Student: The target is an M67 family peptidase from a Thermoproteota archaeon, with this sequence: MGPLKVEIPERIIEEILRHAMEEMPREACGLLIGRIESSKVLVRGIHRARNLSESHSLYEVDPRDTYRAIEEAESSGLELIGVYHSHPLGAPVPSKIDEERAIPGLIYLIVSGDGSFKAFRLVGDRFEELEISRCIS

The binder is a nanobody, numbered sequentially along its chain, and starts as: QVQLQESGGGLVQSGGSLRLSCAASRNIEDFLLFGWYRQAPGNQRELVASILRDNRTSYVDSVKGRFTISRDIAENTVYLQMNSLNPEDTAVYYCKGYELTPGRRSSYWGKGTQVTVSS

Co-folded model of the target and the binder:
């Protein structure tokens, strides 16, 4: 069984990066909306979220944004597929806290301040990095 | 298929309290969130309170300080404690759960329980 691949349109990557720049020096965070297929996850949209954490090195998605993202996804025939957040001054690598808080079934996209990014999912109690495929549309 | 069964509704006088229960047929720890919604006659269904898997909660302004959503893992049940009720709280109350596991991600609705608050 091959690794799960995440397919992300360029326009969505650009929107996430804009959100990350707007929130600096705090972490930006939000929800990923799309579809899950047997071998890949298709990102179709995002829901920007309020980060409730006052720490510059943590994020905490406002529960109101989580339920709104689910409602948005369902009204469009899509699903909640993941979470994104930014590391303004760090590498796009999950912290131990990110790993401990991860929810099985969601993908986690981490964006660095330099525009690099990586995706992960929880397998057992550890993150597994996912291949990212960028697409135009 | 998940079943959500609400109970605890009824008739109560203004200023009174009720506790709604939502019993789930599958482990509530497999749900990303639960929400209580309500629908008054002539209105659209609206979210009232939500609770996430990590127990963080959210409330609409009209019920803040009066309503409390909670989970009991041992009883596999979600609760809505409603205090200081007034006639504007009269509605059918629905439990909604969003199940999220690697193999399942779907919303489920209960059938509703009537709450009526008399003056």
């Amino acid at each position: 069984m091959g690794p799960l691949k995440v397919e992300i349109p360029e326009r969505i990557i650009e929107e996430i990066l804009r959100h990350a720049m707007e929130e600096m020096p705090r972490e930006a965070c939000g929800l990923l909306i799309g579809r899950i297929e047997s071998s890949k996850v298709l990102v179709r949209g995002i829901h920007r979220a309020r980060n409730l954490s006052e720490s510059h090195s943590l994020y905490e998605v406002d529960p109101r944004d989580t339920y709104r993202a689910i409602e948005e996804a369902e009204s469009s025939g899509l699903e909640l597929i993941g979470v994104y957040h930014s590391h303004p001054l760090g590498a796009p690598v999950p912290s131990k806290i990110d790993e401990e808080r991860a929810i099985p079934g969601l993908i986690y996209l981490i964006v660095s301040g330099d525009g690099s990014f990586k995706a992960f999912r929880l397998v057992g109690d550890r993150f597994e990095e996912l291949e990212i495929s960028r697409c135009i549309s | 298929q998940v079943q959500l069964q609400e109970s605890g509704g009824g008739l109560v006088q203004s200023g009174g309290s009720l506790r709604l229960s939502c019993a789930a047929s599958r482990n509530i720890e497999d749900f990303l969130l639960f929400g209580w919604y309500r629908q008054a006659p002539g209105n659209q269904r609206e979210l009232v309170a939500s609770i996430l898997r990590d127990n963080r909660t959210s409330y609409v302004d009209s019920v803040k300080g009066r309503f409390t959503i909670s989970r009991d893992i041992a009883e596999n049940t979600v609760y809505l404690q409603m205090n200081s009720l007034n006639p504007e709280d009269t509605a059918v109350y629905y439990c909604k759960g969003y199940e999220l596991t690697p193999g399942r991600r779907s919303s489920y609705w209960g059938k509703g329980t009537q709450v009526t608050v008399s003056s």

Where does it sit?

Tutor: All structures and outcomes here are computed predictions, not measurements. The target's site includes a helical stretch from Pro63 to Glu74, Glu79 and the strand after it, and a loop from Ile103 to Leu106.

Student: What happens if the binder changes serine 58 to isoleucine, tyrosine 98 to aspartate, threonine 101 to isoleucine and proline 102 to phenylalanine?

Tutor: Ser58 in CDR2 grazes target Pro63 and Arg64. In CDR3, Tyr98 rests on target Ile70 and Leu80, Pro102 meets Pro104, and Thr101 has no steady partner. The set is expected to hurt badly, leaving no reliable pose. Putting charge against nonpolar residues is one possible cause.

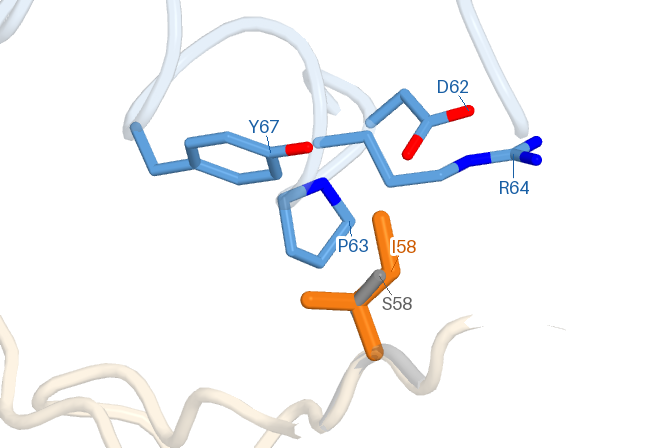
Serine 58 to isoleucine is overlaid on the earlier pose, with the old side chain gray, the new one orange, and target residues including Pro63 and Arg64 blue. Only one of the repeated predictions is pictured each time, with dashes for its possible hydrogen bonds; the text goes by what most predictions agree on, which may be fewer bonds.

Student: What about leucine 32 to asparagine, leucine 52 to tyrosine, arginine 56 to methionine and serine 107 to arginine?

Tutor: Leu32 in CDR1 brushes target Thr66, Ile70, Leu80 and Ile103. In CDR2, Leu52 touches target Pro63, while Arg56 salt-bridges Glu60 and hydrogen-bonds to Val61's backbone. Ser107 hydrogen-bonds to target Glu74. These replacements are expected to hurt greatly. No convincing pose emerges, perhaps because several contacts are disturbed together.

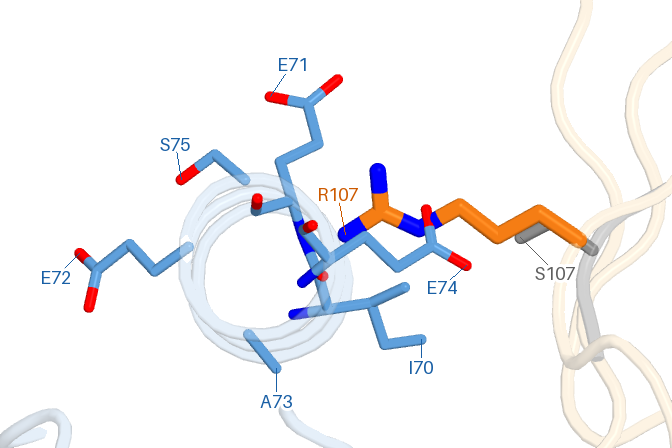
Serine 107 to arginine is overlaid on the earlier pose near target Glu71 and Glu74.

Student: And leucine 32 to phenylalanine, leucine 52 to serine, proline 102 to glycine and serine 107 to aspartate?

Tutor: The old residues lie by target Thr66, Pro63, Pro104 and Glu74, respectively. Expect this design to hurt severely. Its placement is uncertain; aspartate may repel Glu74, and serine and glycine offer less nonpolar surface.

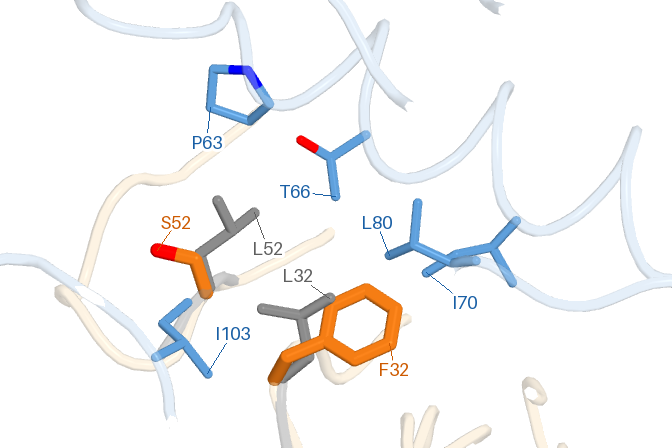
Leucine 32 to phenylalanine and leucine 52 to serine are overlaid on the earlier pose near target Pro63, Thr66 and Ile70.

Student: What does tyrosine 98 to glutamate do alone?

Tutor: It removes the ring covering target Ile70 and Leu80, and is expected to hurt greatly. No dependable pose remains. A carboxylate probably suits neither that greasy patch nor the target's nearby Glu74 and Glu79.

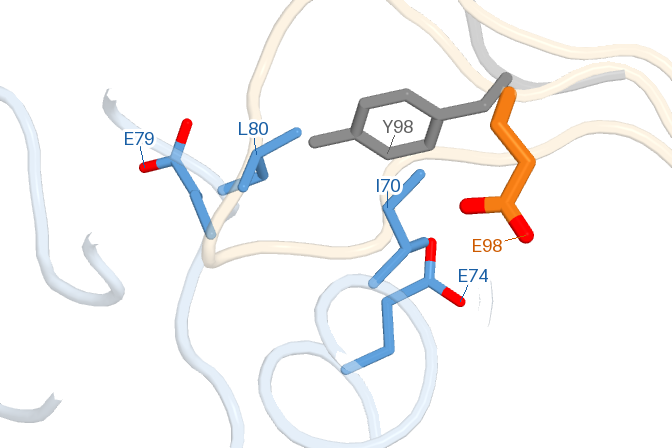
Tyrosine 98 to glutamate is overlaid on the earlier pose among target Ile70, Glu74, Glu79 and Leu80.

Student: And leucine 32 to arginine alone?

Tutor: Leu32 only skims target Thr66, Ile70, Leu80 and Ile103. Its replacement is expected to hurt badly, with no clear pose. Even a lightly touching position may be unable to house a long, charged side chain in mostly nonpolar surroundings.

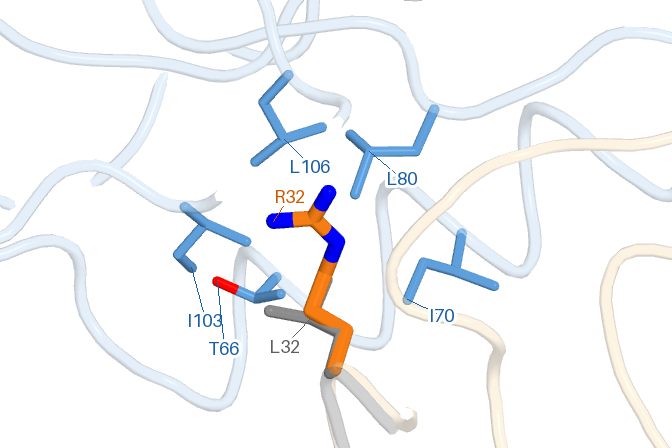
Leucine 32 to arginine is overlaid on the earlier pose near target Ile70, Leu80 and Ile103.

Student: How about arginine 105 to glutamine?

Tutor: Arg105 in CDR3 lies against target Ile36, salt-bridges Glu79 and hydrogen-bonds to the backbones of Leu80 and Gly105. Glutamine is expected to hurt greatly. It still touches Glu79 and bonds to Leu80, but the other contacts go, and binder Pro102 leaves target Pro104. Arginine's charge and reach both seem to matter.

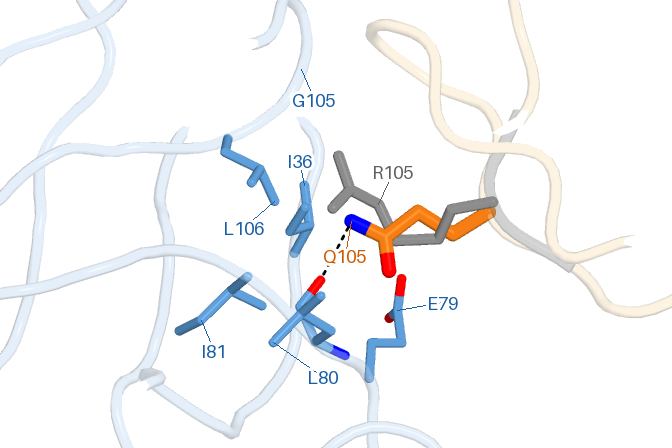
Arginine 105 to glutamine appears with target Ile36, Glu79, Leu80 and Gly105.

Student: What about leucine 33 to isoleucine, serine 58 to isoleucine, glutamate 99 to leucine and threonine 101 to isoleucine?

Tutor: Leu33 in CDR1 contacts target Thr66, Tyr67 and Ile70, and Ser58 grazes Pro63 and Arg64. Binder Glu99 and Thr101 lack steady partners. The combination is expected to help, and becomes the current lead. Ile33 keeps only target Tyr67, but Ile58 settles against Pro63 and Arg64. Binder Arg56 gains target Pro63, while Tyr98 reaches Glu74 and bonds to Leu80's backbone. Better packing may explain the gain, though no replacement is isolated.

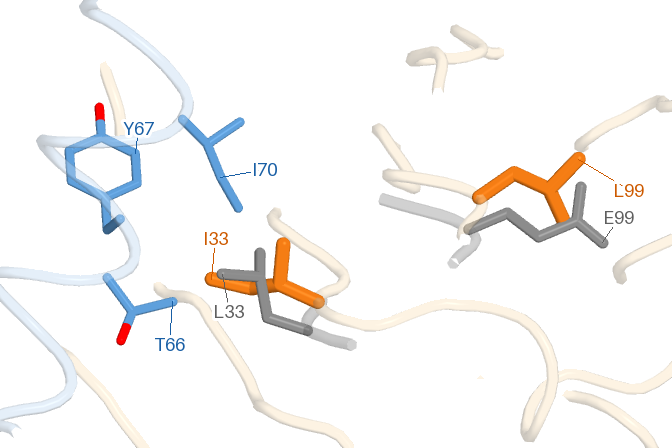
Leucine 33 to isoleucine and glutamate 99 to leucine appear with target Thr66, Tyr67 and Ile70.

Student: From there, what of leucine 52 to valine, isoleucine 58 to phenylalanine, tyrosine 98 to asparagine and arginine 105 to lysine?

Tutor: Leu52 and Ile58 share target Pro63, while Tyr98 and Arg105 both bond to Leu80's backbone. This is expected to hurt severely, and the pose is unresolved. Asparagine lacks the ring, and lysine, though positive, probably cannot reproduce arginine's hydrogen bonds.

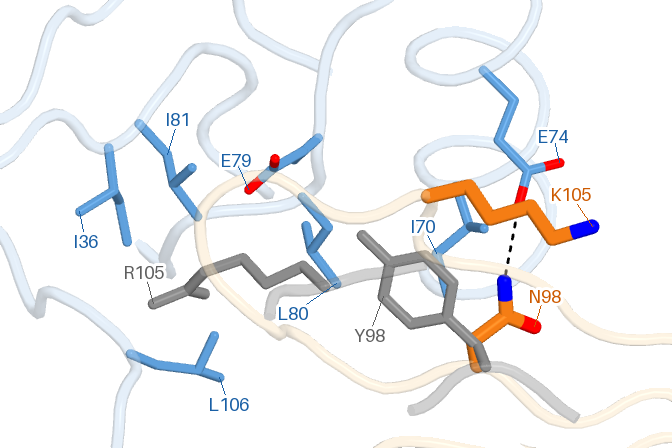
Tyrosine 98 to asparagine and arginine 105 to lysine appear with target Ile70, Glu79 and Leu80.

Student: And isoleucine 58 to proline, tyrosine 59 to glycine, serine 106 to tyrosine and serine 107 to tryptophan?

Tutor: Ile58 and Tyr59's backbone engage target Arg64; Ser106 brushes target Glu74 and Ser107 bonds to it. The changes are expected to hurt greatly, giving no trustworthy pose. Proline and glycine may unsettle the binder's backbone, and the large rings may crowd the target helix.

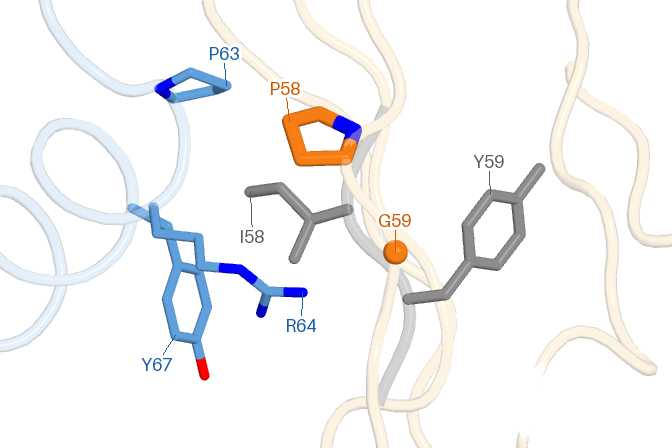
Isoleucine 58 to proline and tyrosine 59 to glycine are overlaid on the earlier pose near target Pro63, Arg64 and Tyr67.

Student: What about isoleucine 58 to proline, tyrosine 98 to glycine, leucine 100 to isoleucine and arginine 105 to histidine?

Tutor: Their target partners include Arg64, Ile70, Leu106 and Glu79, respectively. Expect this to hurt badly. The pose shifts: Pro58 keeps only target Pro63, Gly98 hardly reaches the helix, Ile100 moves to Ile70, and His105 makes no salt bridge. Losing both long CDR3 side chains probably lets the binder slide.

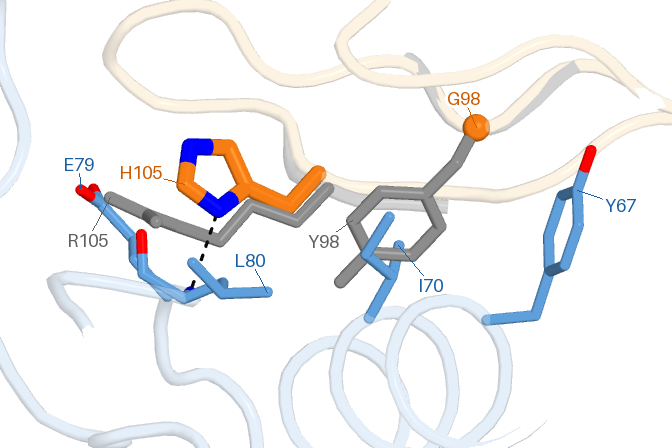
Arginine 105 to histidine and tyrosine 98 to glycine appear near target Ile70, Glu79 and Leu80, with the old binder overlaid on the new pose.

Student: And serine 106 to arginine alone?

Tutor: Ser106 makes only glancing contact with target Glu74. Arginine is expected to help, and joins the current lead. It too merely grazes Glu74, and binder Lys96 loses its salt bridge there, so the contacts do not explain the gain. Longer-range attraction to this acidic region is possible.

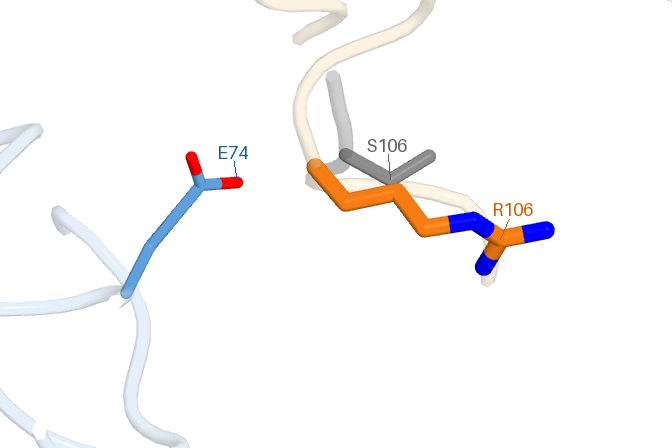
Serine 106 to arginine appears beside target Glu74.

Student: What about isoleucine 58 to phenylalanine, tyrosine 98 to phenylalanine, leucine 100 to lysine and arginine 106 to serine?

Tutor: Ile58 sits on target Pro63 and Arg64, Tyr98 bonds to Leu80, Leu100 meets Leu106, and Arg106 skims Glu74. The set is expected to hurt greatly, with no settled pose. Removing tyrosine's hydroxyl, putting charge by target Leu106 and undoing the previous gain could all contribute.

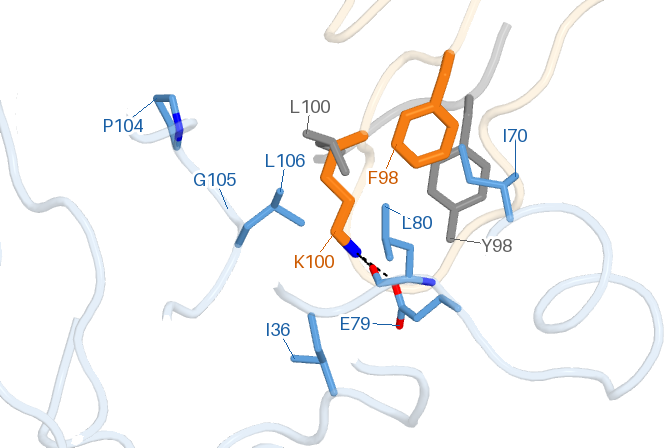
Leucine 100 to lysine and tyrosine 98 to phenylalanine appear with target Ile70, Leu80 and Leu106.

Student: And leucine 32 to glutamate, leucine 52 to asparagine, leucine 100 to isoleucine and arginine 105 to leucine?

Tutor: The leucines touch target Thr66, Pro63 and Leu106, respectively, and Arg105 pairs with Glu79. This design is expected to hurt severely. It cannot be placed reliably, plausibly because polar groups replace packing surfaces while the salt bridge disappears.

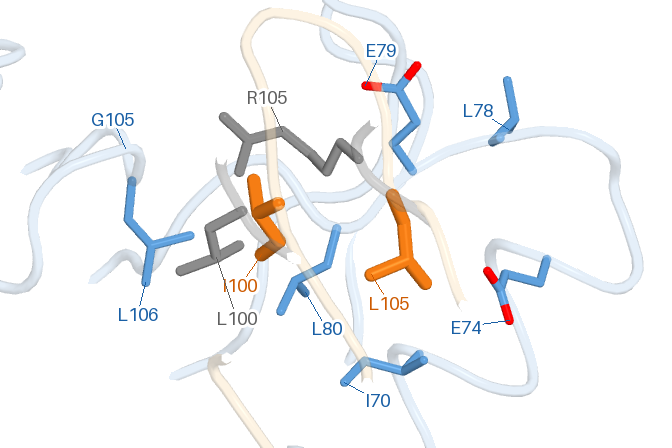
Arginine 105 to leucine and leucine 100 to isoleucine are overlaid on the earlier pose near target Glu79, Leu80 and Leu106.

Student: How about isoleucine 33 to phenylalanine, leucine 52 to phenylalanine, arginine 56 to alanine and leucine 100 to valine?

Tutor: Ile33 meets target Tyr67, Leu52 meets Pro63, Arg56 engages Glu60, Val61 and Pro63, and Leu100 touches Leu106. Together these are expected to hurt badly. Phe33 adds target Ile70, Phe52 adds Thr66 and Val100 adds Gly105, while Ala56 keeps only Pro63. Binder Tyr98 and Ser107's backbone lose contact with target Glu74, so the rings may disturb the fit.

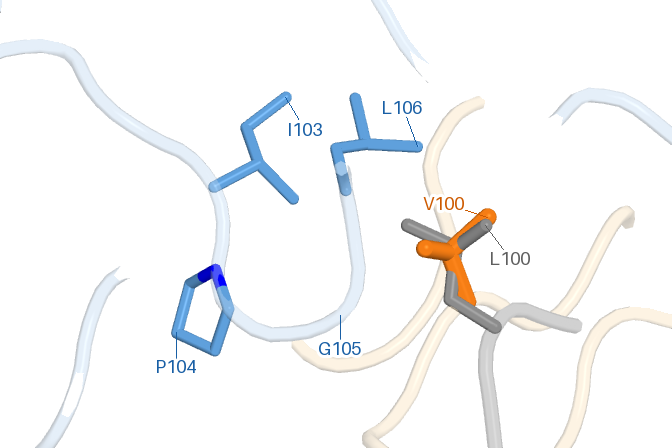
Leucine 100 to valine appears with target Gly105 and Leu106.

Student: And phenylalanine 34 to isoleucine, asparagine 55 to glycine, arginine 56 to alanine and leucine 100 to valine?

Tutor: Binder Phe34 and Asn55 have no steady partners; Arg56 and Leu100 have those just described. This set is expected to help, and becomes the current lead. Ala56 touches target Pro63, and Val100 covers Gly105 and Leu106. Binder Lys96 regains target Glu74, Pro102 regains Pro104, and Arg105 reaches Ile81 but loses its Leu80 bond. The salt bridge to target Glu60 looks dispensable here. Both designs share Ala56 and Val100, which casts suspicion on the earlier Phe33 and Phe52, although Ile34 and Gly55 might instead supply the benefit.

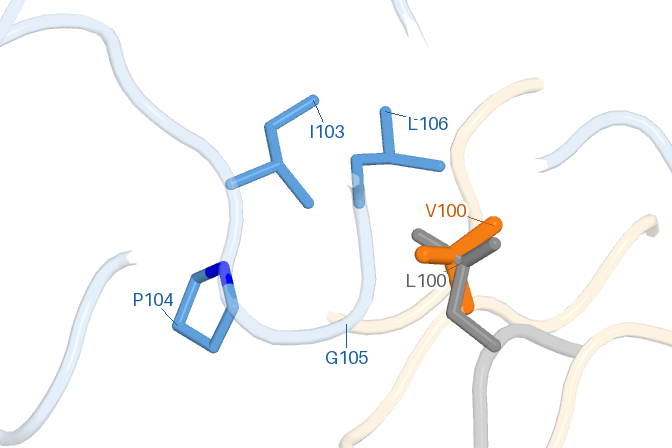
Leucine 100 to valine appears beside target Ile103 through Leu106.

Student: What about aspartate 30 to asparagine, isoleucine 33 to leucine, isoleucine 34 to methionine and isoleucine 101 to threonine?

Tutor: Binder Asp30 and Ile34 lack steady partners, Ile33 touches target Tyr67, and Ile101 skims Pro104 and Gly105. These are expected to make little difference, so the current lead stays. Leu33 adds target Ile70, and binder Tyr37 bonds to target Glu71. These positions seem to tolerate modest changes.

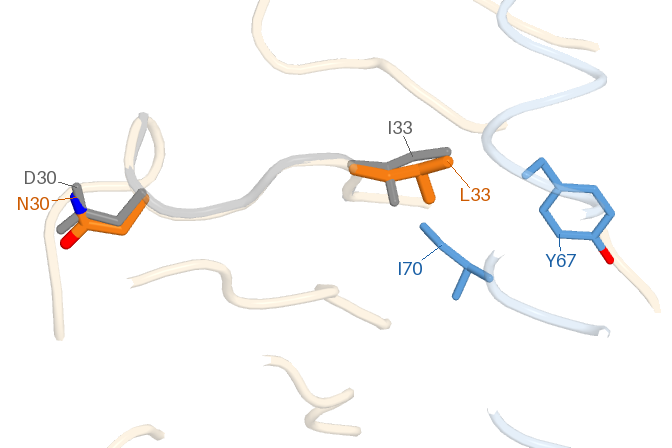
Isoleucine 33 to leucine and aspartate 30 to asparagine appear with target Tyr67 and Ile70.

Student: And isoleucine 58 to valine, tyrosine 59 to tryptophan, valine 100 to leucine and serine 107 to asparagine?

Tutor: Ile58 rests on target Pro63 and Arg64, Tyr59 grazes Arg64, and Val100 covers Gly105 and Leu106. Ser107 bonds to target Glu74 through both backbone and side chain. Expect this to hurt greatly. Val58 keeps its partners, but Trp59 has none, Leu100 loses target Gly105, and Asn107 loses the backbone bond. Binder Tyr98, Pro102 and Arg105 also shed packing, suggesting that CDR3 sits less snugly.

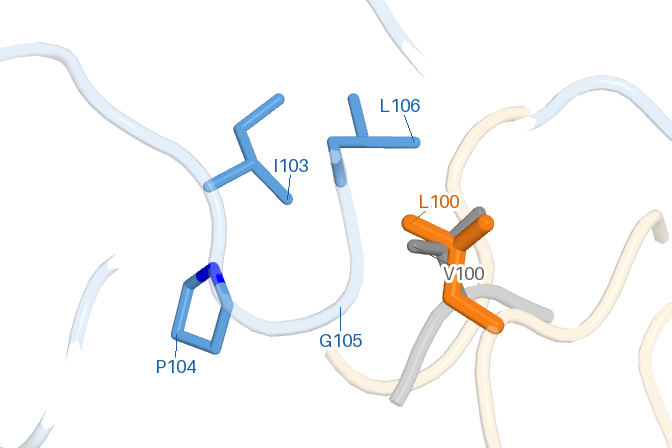
Valine 100 to leucine appears with target Pro104, Gly105 and Leu106.

Student: Which design is best overall?

Tutor: The current lead, carrying Ile33, Ile34, Gly55, Ala56, Ile58, Leu99, Val100, Ile101 and Arg106. It has a confidently modelled interface and is predicted to be far better than the start: QVQLQESGGGLVQSGGSLRLSCAASRNIEDFLIIGWYRQAPGNQRELVASILRDGATIYVDSVKGRFTISRDIAENTVYLQMNSLNPEDTAVYYCKGYLVIPGRRRSYWGKGTQVTVSS

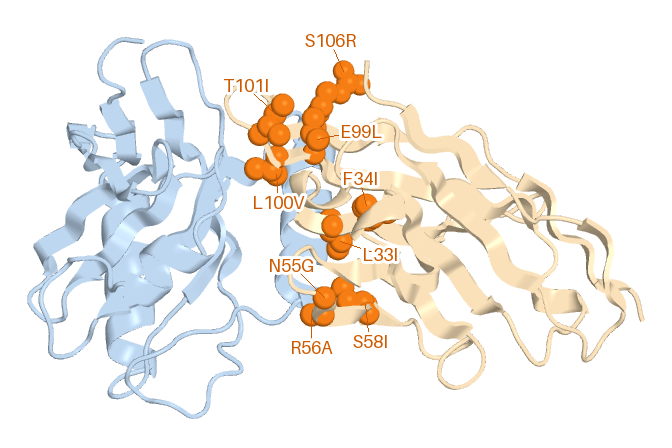
The final complex shows the target in pale blue, the binder in pale orange, and side chains changed from the start as orange spheres.

Student: So what does this target want from a binder?

Tutor: The predictions most clearly favor binder Tyr98 over target Ile70 and Leu80, Arg105 reaching target Glu79 and nearby backbone, and a nonpolar Leu32. Near target Glu74, they favor a positive Arg106 and, less certainly, a small, hydrogen-bonding Ser107.

Grouped replacements suggest moderately sized aliphatic side chains at binder positions 33, 52 and 58, along target Pro63 to Tyr67, and valine at 100 against target Gly105 and Leu106. The predictions argue against charge at binder positions 32 and 98, shortening Arg105 and, more tentatively, adding bulky rings along the target helix.